Designing an antibody Fv against a winged helix DNA-binding protein

The target is a winged helix DNA-binding protein from Cytophagales, or possibly one domain of it. The site is mostly helical surface, together with a short loop, and it mixes hydrophobic and charged side chains.

Target sequence: MITDKETELRGKISERMGKLSIFTINHVGHLMGKKANRELIRSGFKLQIEQLPILFTVYFSGTDLPSQQEIANLIQKDKSGIQRSIRTLERDGYLRIVADEIDRRKNLIQLTPAGKMVVEKIIEEAEKIDKQVTDQLSAEELHTFMTTLRKISSLLGE

Starting Fv: VH: EVQLVESGAEVKKPGSSVKVSCKASGYAFRFYDIHWVRQAPGQGLEWMGGIVIRRDLAYYAQKFQGRVTITADESTSTAYMELSSLRSEDTAVYYCARFPWWPFINRGVWGQGTTVTVSS VL: QSALTQPASVSGSLGQSVTISCTGTSSDVGELDLVSWYQQHPGKAPNLMIYENKRASGVSNRFSGSKSGNTASLTISGLQAEDEADYYCSSEAVPLQIVFGGGTKLTVL

Computed backbone of the complex, before any changes:
């Protein structure tokens, strides 16, 4: 009886963990989104959570400023949706469109100081959470986890 | 604009050490790993190791474990690779590289290469 | 002795397609999951073409990566003279151990 209950419970836990891999990923994403949204509100920024991937893409590109098409490709979203979001972000003062010095027909996307500040504040919150978790993990454990996430992304990508 | 610039060529005697620097500019240095890859004359690419900058955690190819030390200084945005107990077989061009930021697959960036010649 | 085996050379004519293979040769490598491809012209640093199965930013869509089982492939369509170079595959054999293939010299005829 007790052994049968333990076996059933372990089976349910194992099945839930297998089914929960995507749920766990989504839950972590939701928690990070809540943290980011709270920081946006606290700081007075007028941004939608859905606009953050654009700002992050430009931020992590550094001085190799991306075009709208390159942002759309990197985020894997349609170009027209990205164009609308970029214009909203420009209107609201978080990025600007600048001409490429070499190919003036090519428009590049640059963060404003406000856009940079938003991204850096969100990164700061993410790093606090990351540190709490990663202080408990070996370098190999963390690396394997990140590699597994990239493998999942590759299997689901397009 | 995004660049990795390595230190100049070196001529070394067997048994000595070499330390190559890799200065990064144009991006948020701490968020990308820096890798070290060497290429002997007429040979292929050989991975030596890398470093997770923000964690200050280096990792090494087994072949080089014990002879190579990889470090970084966030304040100067510079990574270093030191190879000790040099032999003639260590004559090569040594590259530093920044791989793309996952999950956003941006471009990879390589240093220009540092020629290290080990001869008596 | 590389854990990743590439042909020493391949050739193709201008405008045609060519495929370069990369095969795991050790059980310790496992199935090739995430494979990167590098192009290297003589005297130059390598240039990343495919990063972990995805084309790197700024790389022509003439370059594509694929994999099946323990073999990855780089396909270059519409061959141009500037495609003549050495090509290397790379993968993570075990955690934190990156390996390169031996390289393939592409000749454009």

Every structure and binding outcome here comes from computation, and none from experiment. Residues marked VH or VL belong to the antibody, and all others to the target. Numbering runs sequentially along each chain and follows no antibody scheme. Each candidate is built on and compared with the working design, the best one so far.

1. Problem: Is it true that VH p.Arg107Phe + VL p.Ala93Gly would leave binding unaffected? Solution: No, predicted binding drops sharply. VH Arg107 forms a salt bridge with Asp64, whereas VL Ala93 has no consistent contact. The candidate cannot be placed reliably on the target. The lost charge is a plausible cause, but the two mutations are not separated.

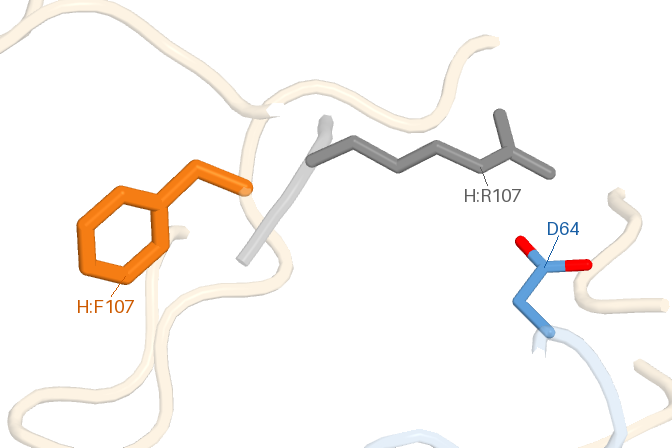
VH p.Arg107Phe is overlaid on the earlier pose near Asp64, with the old side chain gray, the new one orange and the target residue blue. Here and below, any dashes link polar atoms that lie close in one sampled model; only those that persist from model to model count as bonds in the text.

2. Problem: Good or bad for binding: VH p.Tyr27Leu + VH p.Trp102Glu? Solution: Very bad, by prediction. VH Tyr27 only grazes Gly62, but VH Trp102 lies against Met146, Leu149, Arg150 and Ser153. No dependable pose emerges. Glutamate probably replaces a broad ring poorly on this partly hydrophobic patch, though either mutation may contribute.

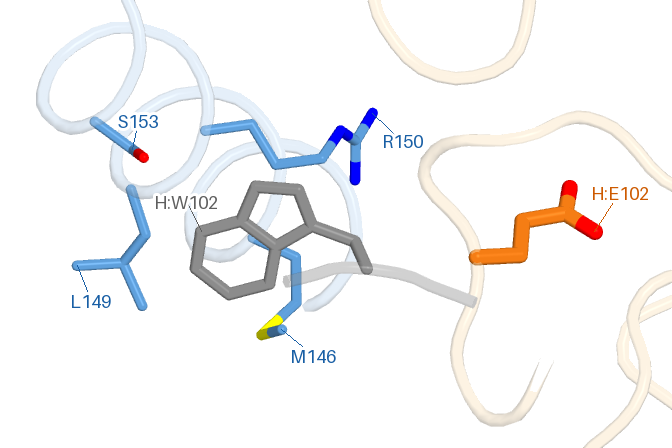
VH p.Trp102Glu is overlaid on the earlier pose beside the target's Met146, Leu149, Arg150 and Ser153.

3. Problem: Which bin takes VL p.Leu96Phe: stronger binder, weaker binder or no change? Solution: Stronger predicted binder, and it becomes the working design. Both side chains rest on His143, and an aromatic ring may fit the flat histidine better. Elsewhere, VH Arg55 gains contact with Leu142.

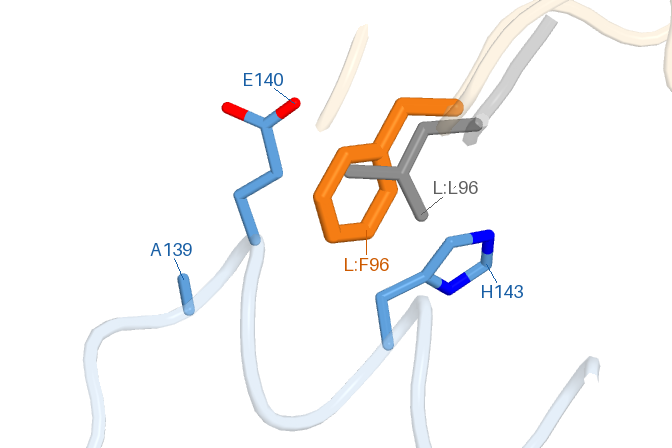
VL p.Leu96Phe is shown with the target's Ala139, Glu140 and His143.

4. Problem: Would VH p.Phe31Leu leave binding as it is? Solution: No, computed binding falls steeply. VH Phe31 nestles against Phe60, Ile123 and Glu127, and with leucine the pose becomes uncertain. Leucine is still hydrophobic, so the ring's size or shape seems to matter.

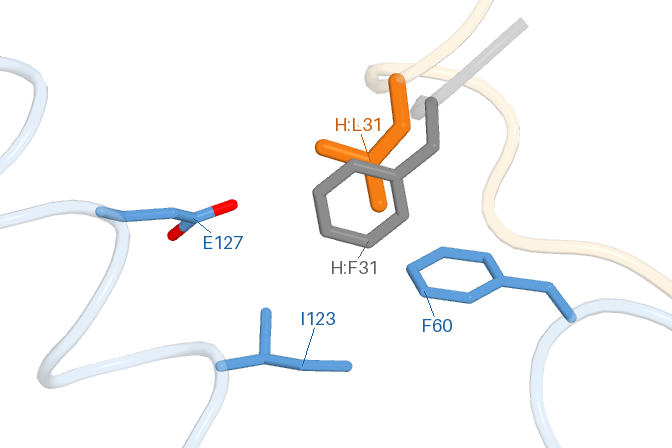
VH p.Phe31Leu is shown with the target's Phe60, Ile123 and Glu127.

5. Problem: Is VH p.Arg107Met good or bad for binding? Solution: Bad, with a large predicted loss. The model finds no trustworthy placement. Methionine is long and flexible like arginine but cannot form the salt bridge with Asp64, which suggests that the charged tip is what counts.

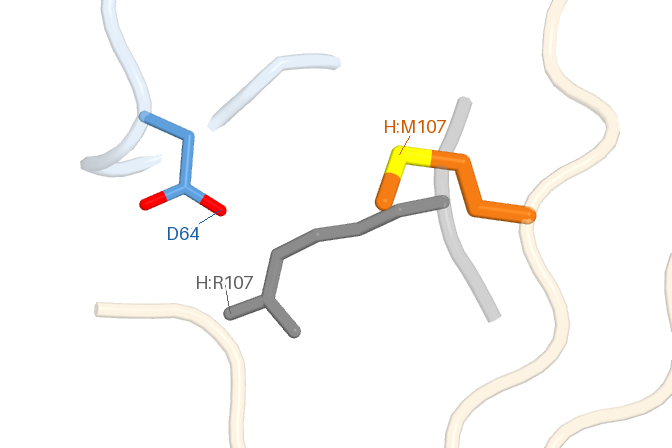
VH p.Arg107Met appears beside the target's Asp64.

6. Problem: Stronger binder, weaker binder or no change: VH p.Arg107Gln + VL p.Phe96Leu? Solution: A far weaker predicted binder, without a settled pose. Glutamine offers Asp64 no positive charge, and leucine takes the aromatic ring away from His143. The starting design holds a pose with VL Leu96, so suspicion leans toward the glutamine, which is not tested alone.

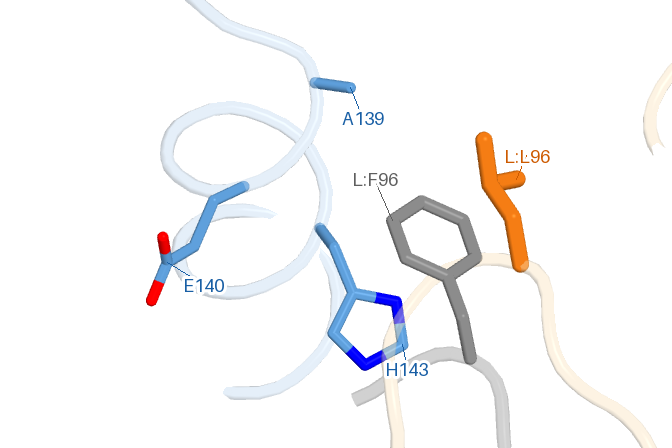
VL p.Phe96Leu appears with the target's Ala139, Glu140 and His143.

7. Problem: Is it true that VH p.Pro103Val + VL p.Glu31Lys would make no difference? Solution: No, predicted binding rises, and both mutations enter the working design. Neither old residue has a steady contact; VH Val103 just brushes Leu74, and VL Lys31 still has no partner. Nearby, VH Ile105 now meets Thr57, Glu70 and Leu74, while VH Arg107 shifts its salt bridge from Asp64 to Glu70. VL Asn53 and VL Lys54 lose their hydrogen bonds to Ser154 and Ser153. Removing proline may let CDR-H3 settle differently, but neither mutation can be credited alone.

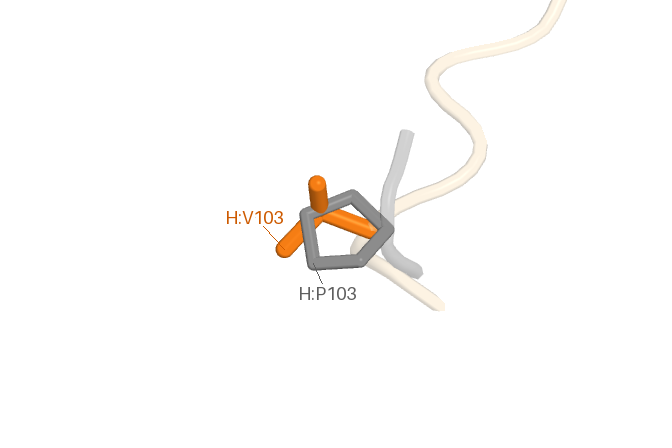
VH p.Pro103Val is shown with no target residue near enough to draw.

8. Problem: Good or bad for binding: VH p.Arg107Leu + VL p.Tyr51Phe? Solution: Very bad, as modelled. VH Arg107 touches Asp64, hydrogen-bonds to its backbone and pairs with Glu70; leucine keeps none of this. VL Tyr51, a framework residue, leans on Arg150 and hydrogen-bonds to it, whereas phenylalanine lacks the hydroxyl and merely skims Ser154. Both mutations remove polar contacts, so either could be costly.

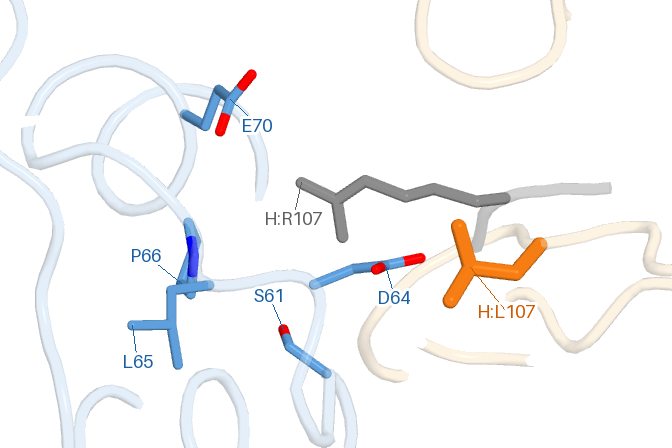
VH p.Arg107Leu is shown with the target's Ser61, Asp64, Leu65, Pro66 and Glu70.

9. Problem: Where does VH p.Ile105His belong: stronger, weaker or unchanged? Solution: Much weaker, by prediction. VH Ile105 fits against Thr57, Glu70 and Leu74, and the histidine candidate has no reliable pose. A polar ring probably suits this spot less well than a branched aliphatic side chain.

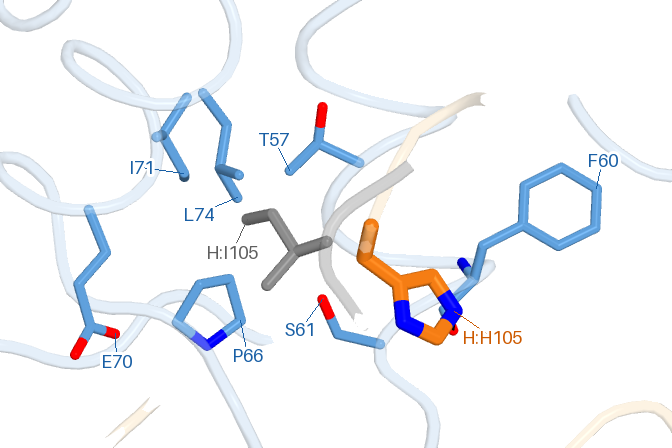
VH p.Ile105His is shown among target residues including Thr57, Pro66, Glu70 and Leu74.

10. Problem: Would binding be unaffected by VL p.Asp33Ile + VL p.Tyr51Phe? Solution: No, it is expected to drop heavily. VL Asp33 forms a salt bridge with Lys151, and VL Tyr51 hydrogen-bonds to Arg150. The candidate's placement is uncertain. Stripping polar partners from this basic patch is a likely cause, though each mutation's share is unknown.

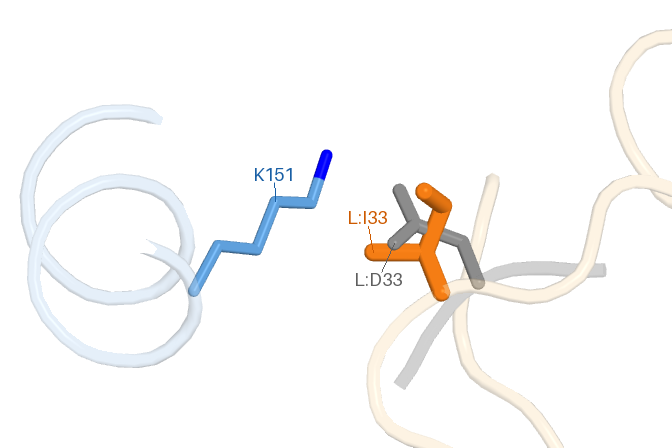
VL p.Asp33Ile is overlaid on the earlier pose beside the target's Lys151.

11. Problem: Is VL p.Val94Glu good or bad for binding? Solution: Good, by prediction, and it joins the working design. Neither valine nor glutamate holds a steady contact here. VL Asn53 and VL Lys54 regain their hydrogen bonds to Ser154 and Ser153, while VH Ile105 leaves Glu70 and Leu74, and VL Leu34 leaves Thr147. The effect may be indirect; the contacts do not clearly explain it.

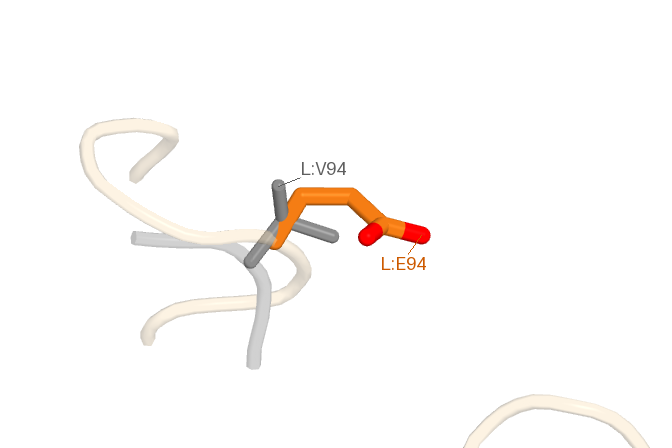
VL p.Val94Glu is shown with no target residue close enough to include.

12. Problem: Which bin takes VH p.Arg107Phe: stronger, weaker or no change? Solution: Far weaker, as computed, with no convincing pose. Phenylalanine can supply neither the hydrogen bond to the Asp64 backbone nor the salt bridge with Glu70. Unlike in candidate 1, the mutation stands alone, and bulk appears to be no substitute for those interactions.

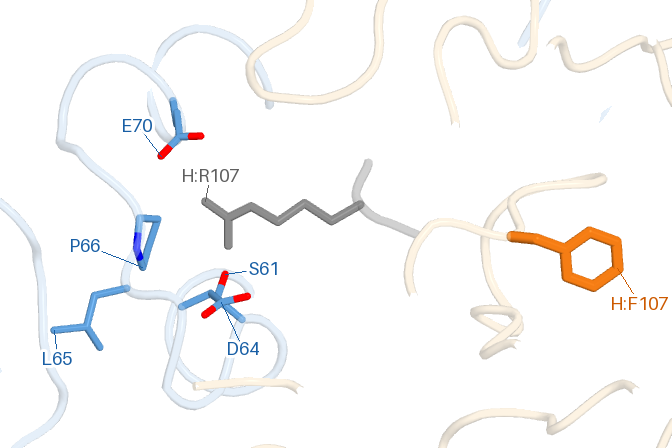
VH p.Arg107Phe is overlaid on the earlier pose near target residues including Asp64 and Glu70.

13. Problem: Is it true that VH p.Phe104Leu + VL p.Phe96Ser would leave binding unaffected? Solution: No, predicted binding falls a long way. VH Phe104 spans Phe56, Thr57 and Phe60, but leucine reaches only Phe60. VL Ser96 keeps contact with His143, adds Glu140 and hydrogen-bonds to Thr144, while the hydrogen bonds to Ser153 and Ser154 disappear. The new contacts apparently cannot make up for the lost rings, whose separate costs remain unknown.

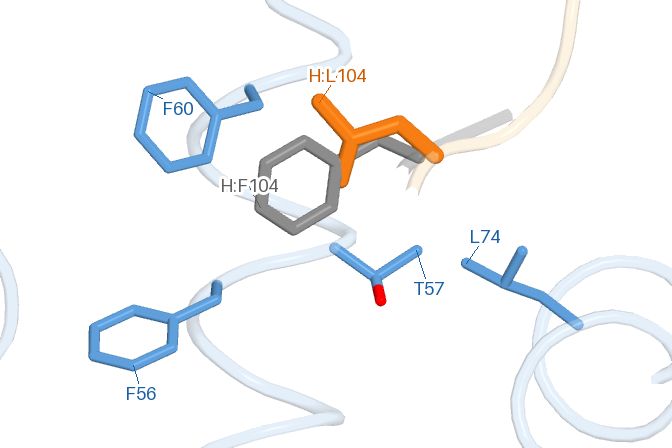
VH p.Phe104Leu appears with the target's Phe56, Thr57, Phe60 and Leu74.

14. Problem: Good or bad for binding: VL p.Leu34Tyr + VL p.Ser57Glu? Solution: Bad, by a wide predicted margin. VL Tyr34 keeps leucine's contacts with Arg150 and Lys151 and adds a hydrogen bond to the Thr147 backbone. VL Ser57 hydrogen-bonds to Glu70, whereas glutamate sets one negative charge beside another. Repulsion is a reasonable guess, but the bulkier tyrosine may also disturb the fit, as VL Glu52 no longer packs against Arg150.

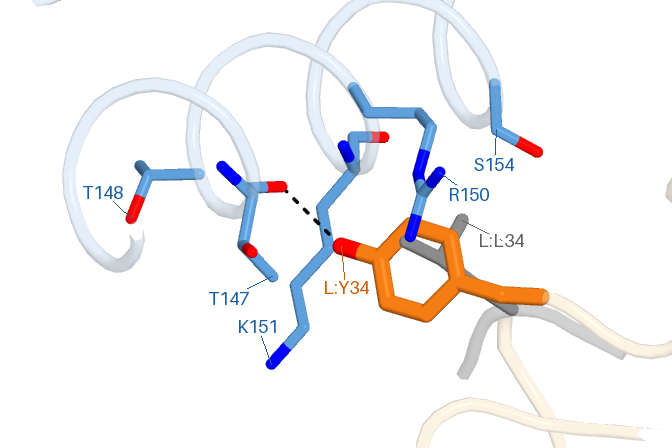
VL p.Leu34Tyr is shown among target residues including Thr147, Arg150 and Lys151.

15. Problem: Stronger binder, weaker binder or no change: VH p.Arg107Leu by itself? Solution: A much weaker predicted binder. Leucine gives up arginine's contacts with Asp64 and Glu70 and finds no replacement. VH Gly26 also loses a hydrogen bond to Thr63, and VH Phe104 leaves Phe56 and Phe60. The arginine may therefore help hold its neighbours against the target.

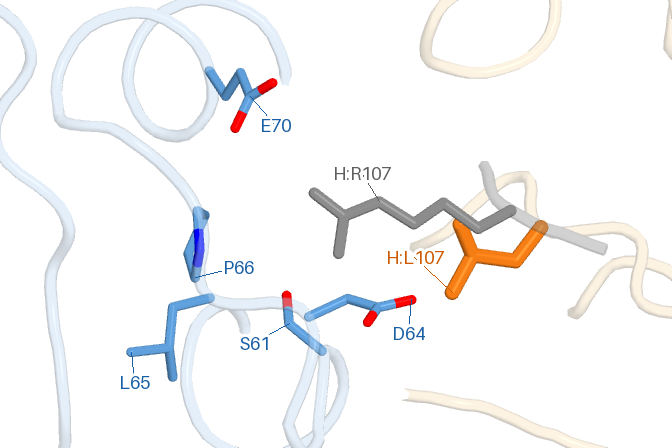
VH p.Arg107Leu appears with the target's Ser61, Asp64, Leu65, Pro66 and Glu70.

16. Problem: Would VH p.Phe31Leu leave the present working design's binding unaffected? Solution: No, predicted binding drops, though less severely than in candidate 4. Leucine retains Phe60 and Ile123 but no longer reaches Glu127. Elsewhere, VH Tyr32 gains packing against Phe60, and VL Glu52 loses it against Arg150. Again, the larger ring seems to fill this spot better.

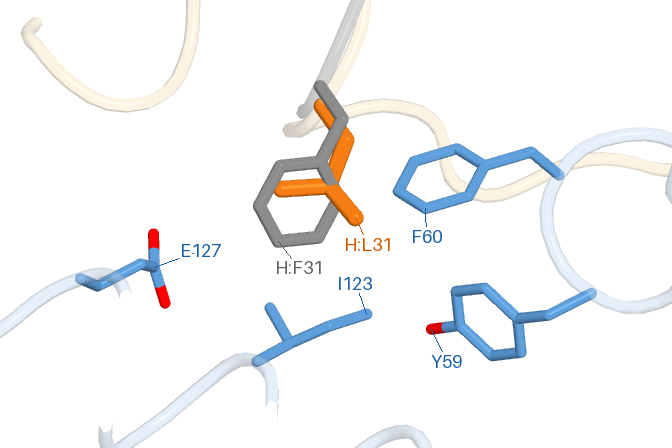
VH p.Phe31Leu appears with the target's Tyr59, Phe60, Ile123 and Glu127.

The best design overall is candidate 11, which carries VH p.Pro103Val + VL p.Glu31Lys + VL p.Val94Glu + VL p.Leu96Phe. Its predicted binding is far better than that of the start, and its interface is modelled with confidence.

Final Fv: VH: EVQLVESGAEVKKPGSSVKVSCKASGYAFRFYDIHWVRQAPGQGLEWMGGIVIRRDLAYYAQKFQGRVTITADESTSTAYMELSSLRSEDTAVYYCARFPWWVFINRGVWGQGTTVTVSS VL: QSALTQPASVSGSLGQSVTISCTGTSSDVGKLDLVSWYQQHPGKAPNLMIYENKRASGVSNRFSGSKSGNTASLTISGLQAEDEADYYCSSEAEPFQIVFGGGTKLTVL

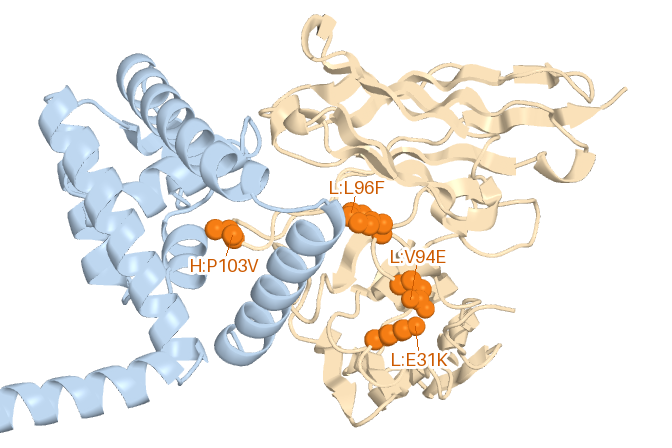
The whole final complex shows the target in pale blue, the Fv in pale orange and the side chains that differ from the start as orange spheres.

What, then, does this target want? In VH, the predictions most consistently favor Arg107, facing the target's Asp64 and Glu70. They also favor hydrophobic side chains of particular shapes: aromatic VH Phe31 against Phe60 and Ile123, and branched VH Ile105 beside Thr57. In VL, they prefer phenylalanine to leucine at position 96, against His143, and glutamate to valine at position 94, for unclear reasons.

Paired mutations give less certain support to large rings at VH Trp102 and VH Phe104, to acidic VL Asp33 and hydroxyl-bearing VL Tyr51 facing Lys151 and Arg150, and to small, polar VL Ser57 near Glu70. VH Val103 and VL Lys31 are favored as a pair. The predictions argue against neutralizing VH Arg107, shrinking the aromatic contacts, putting histidine at VH position 105 and, more tentatively, placing an acid next to Glu70.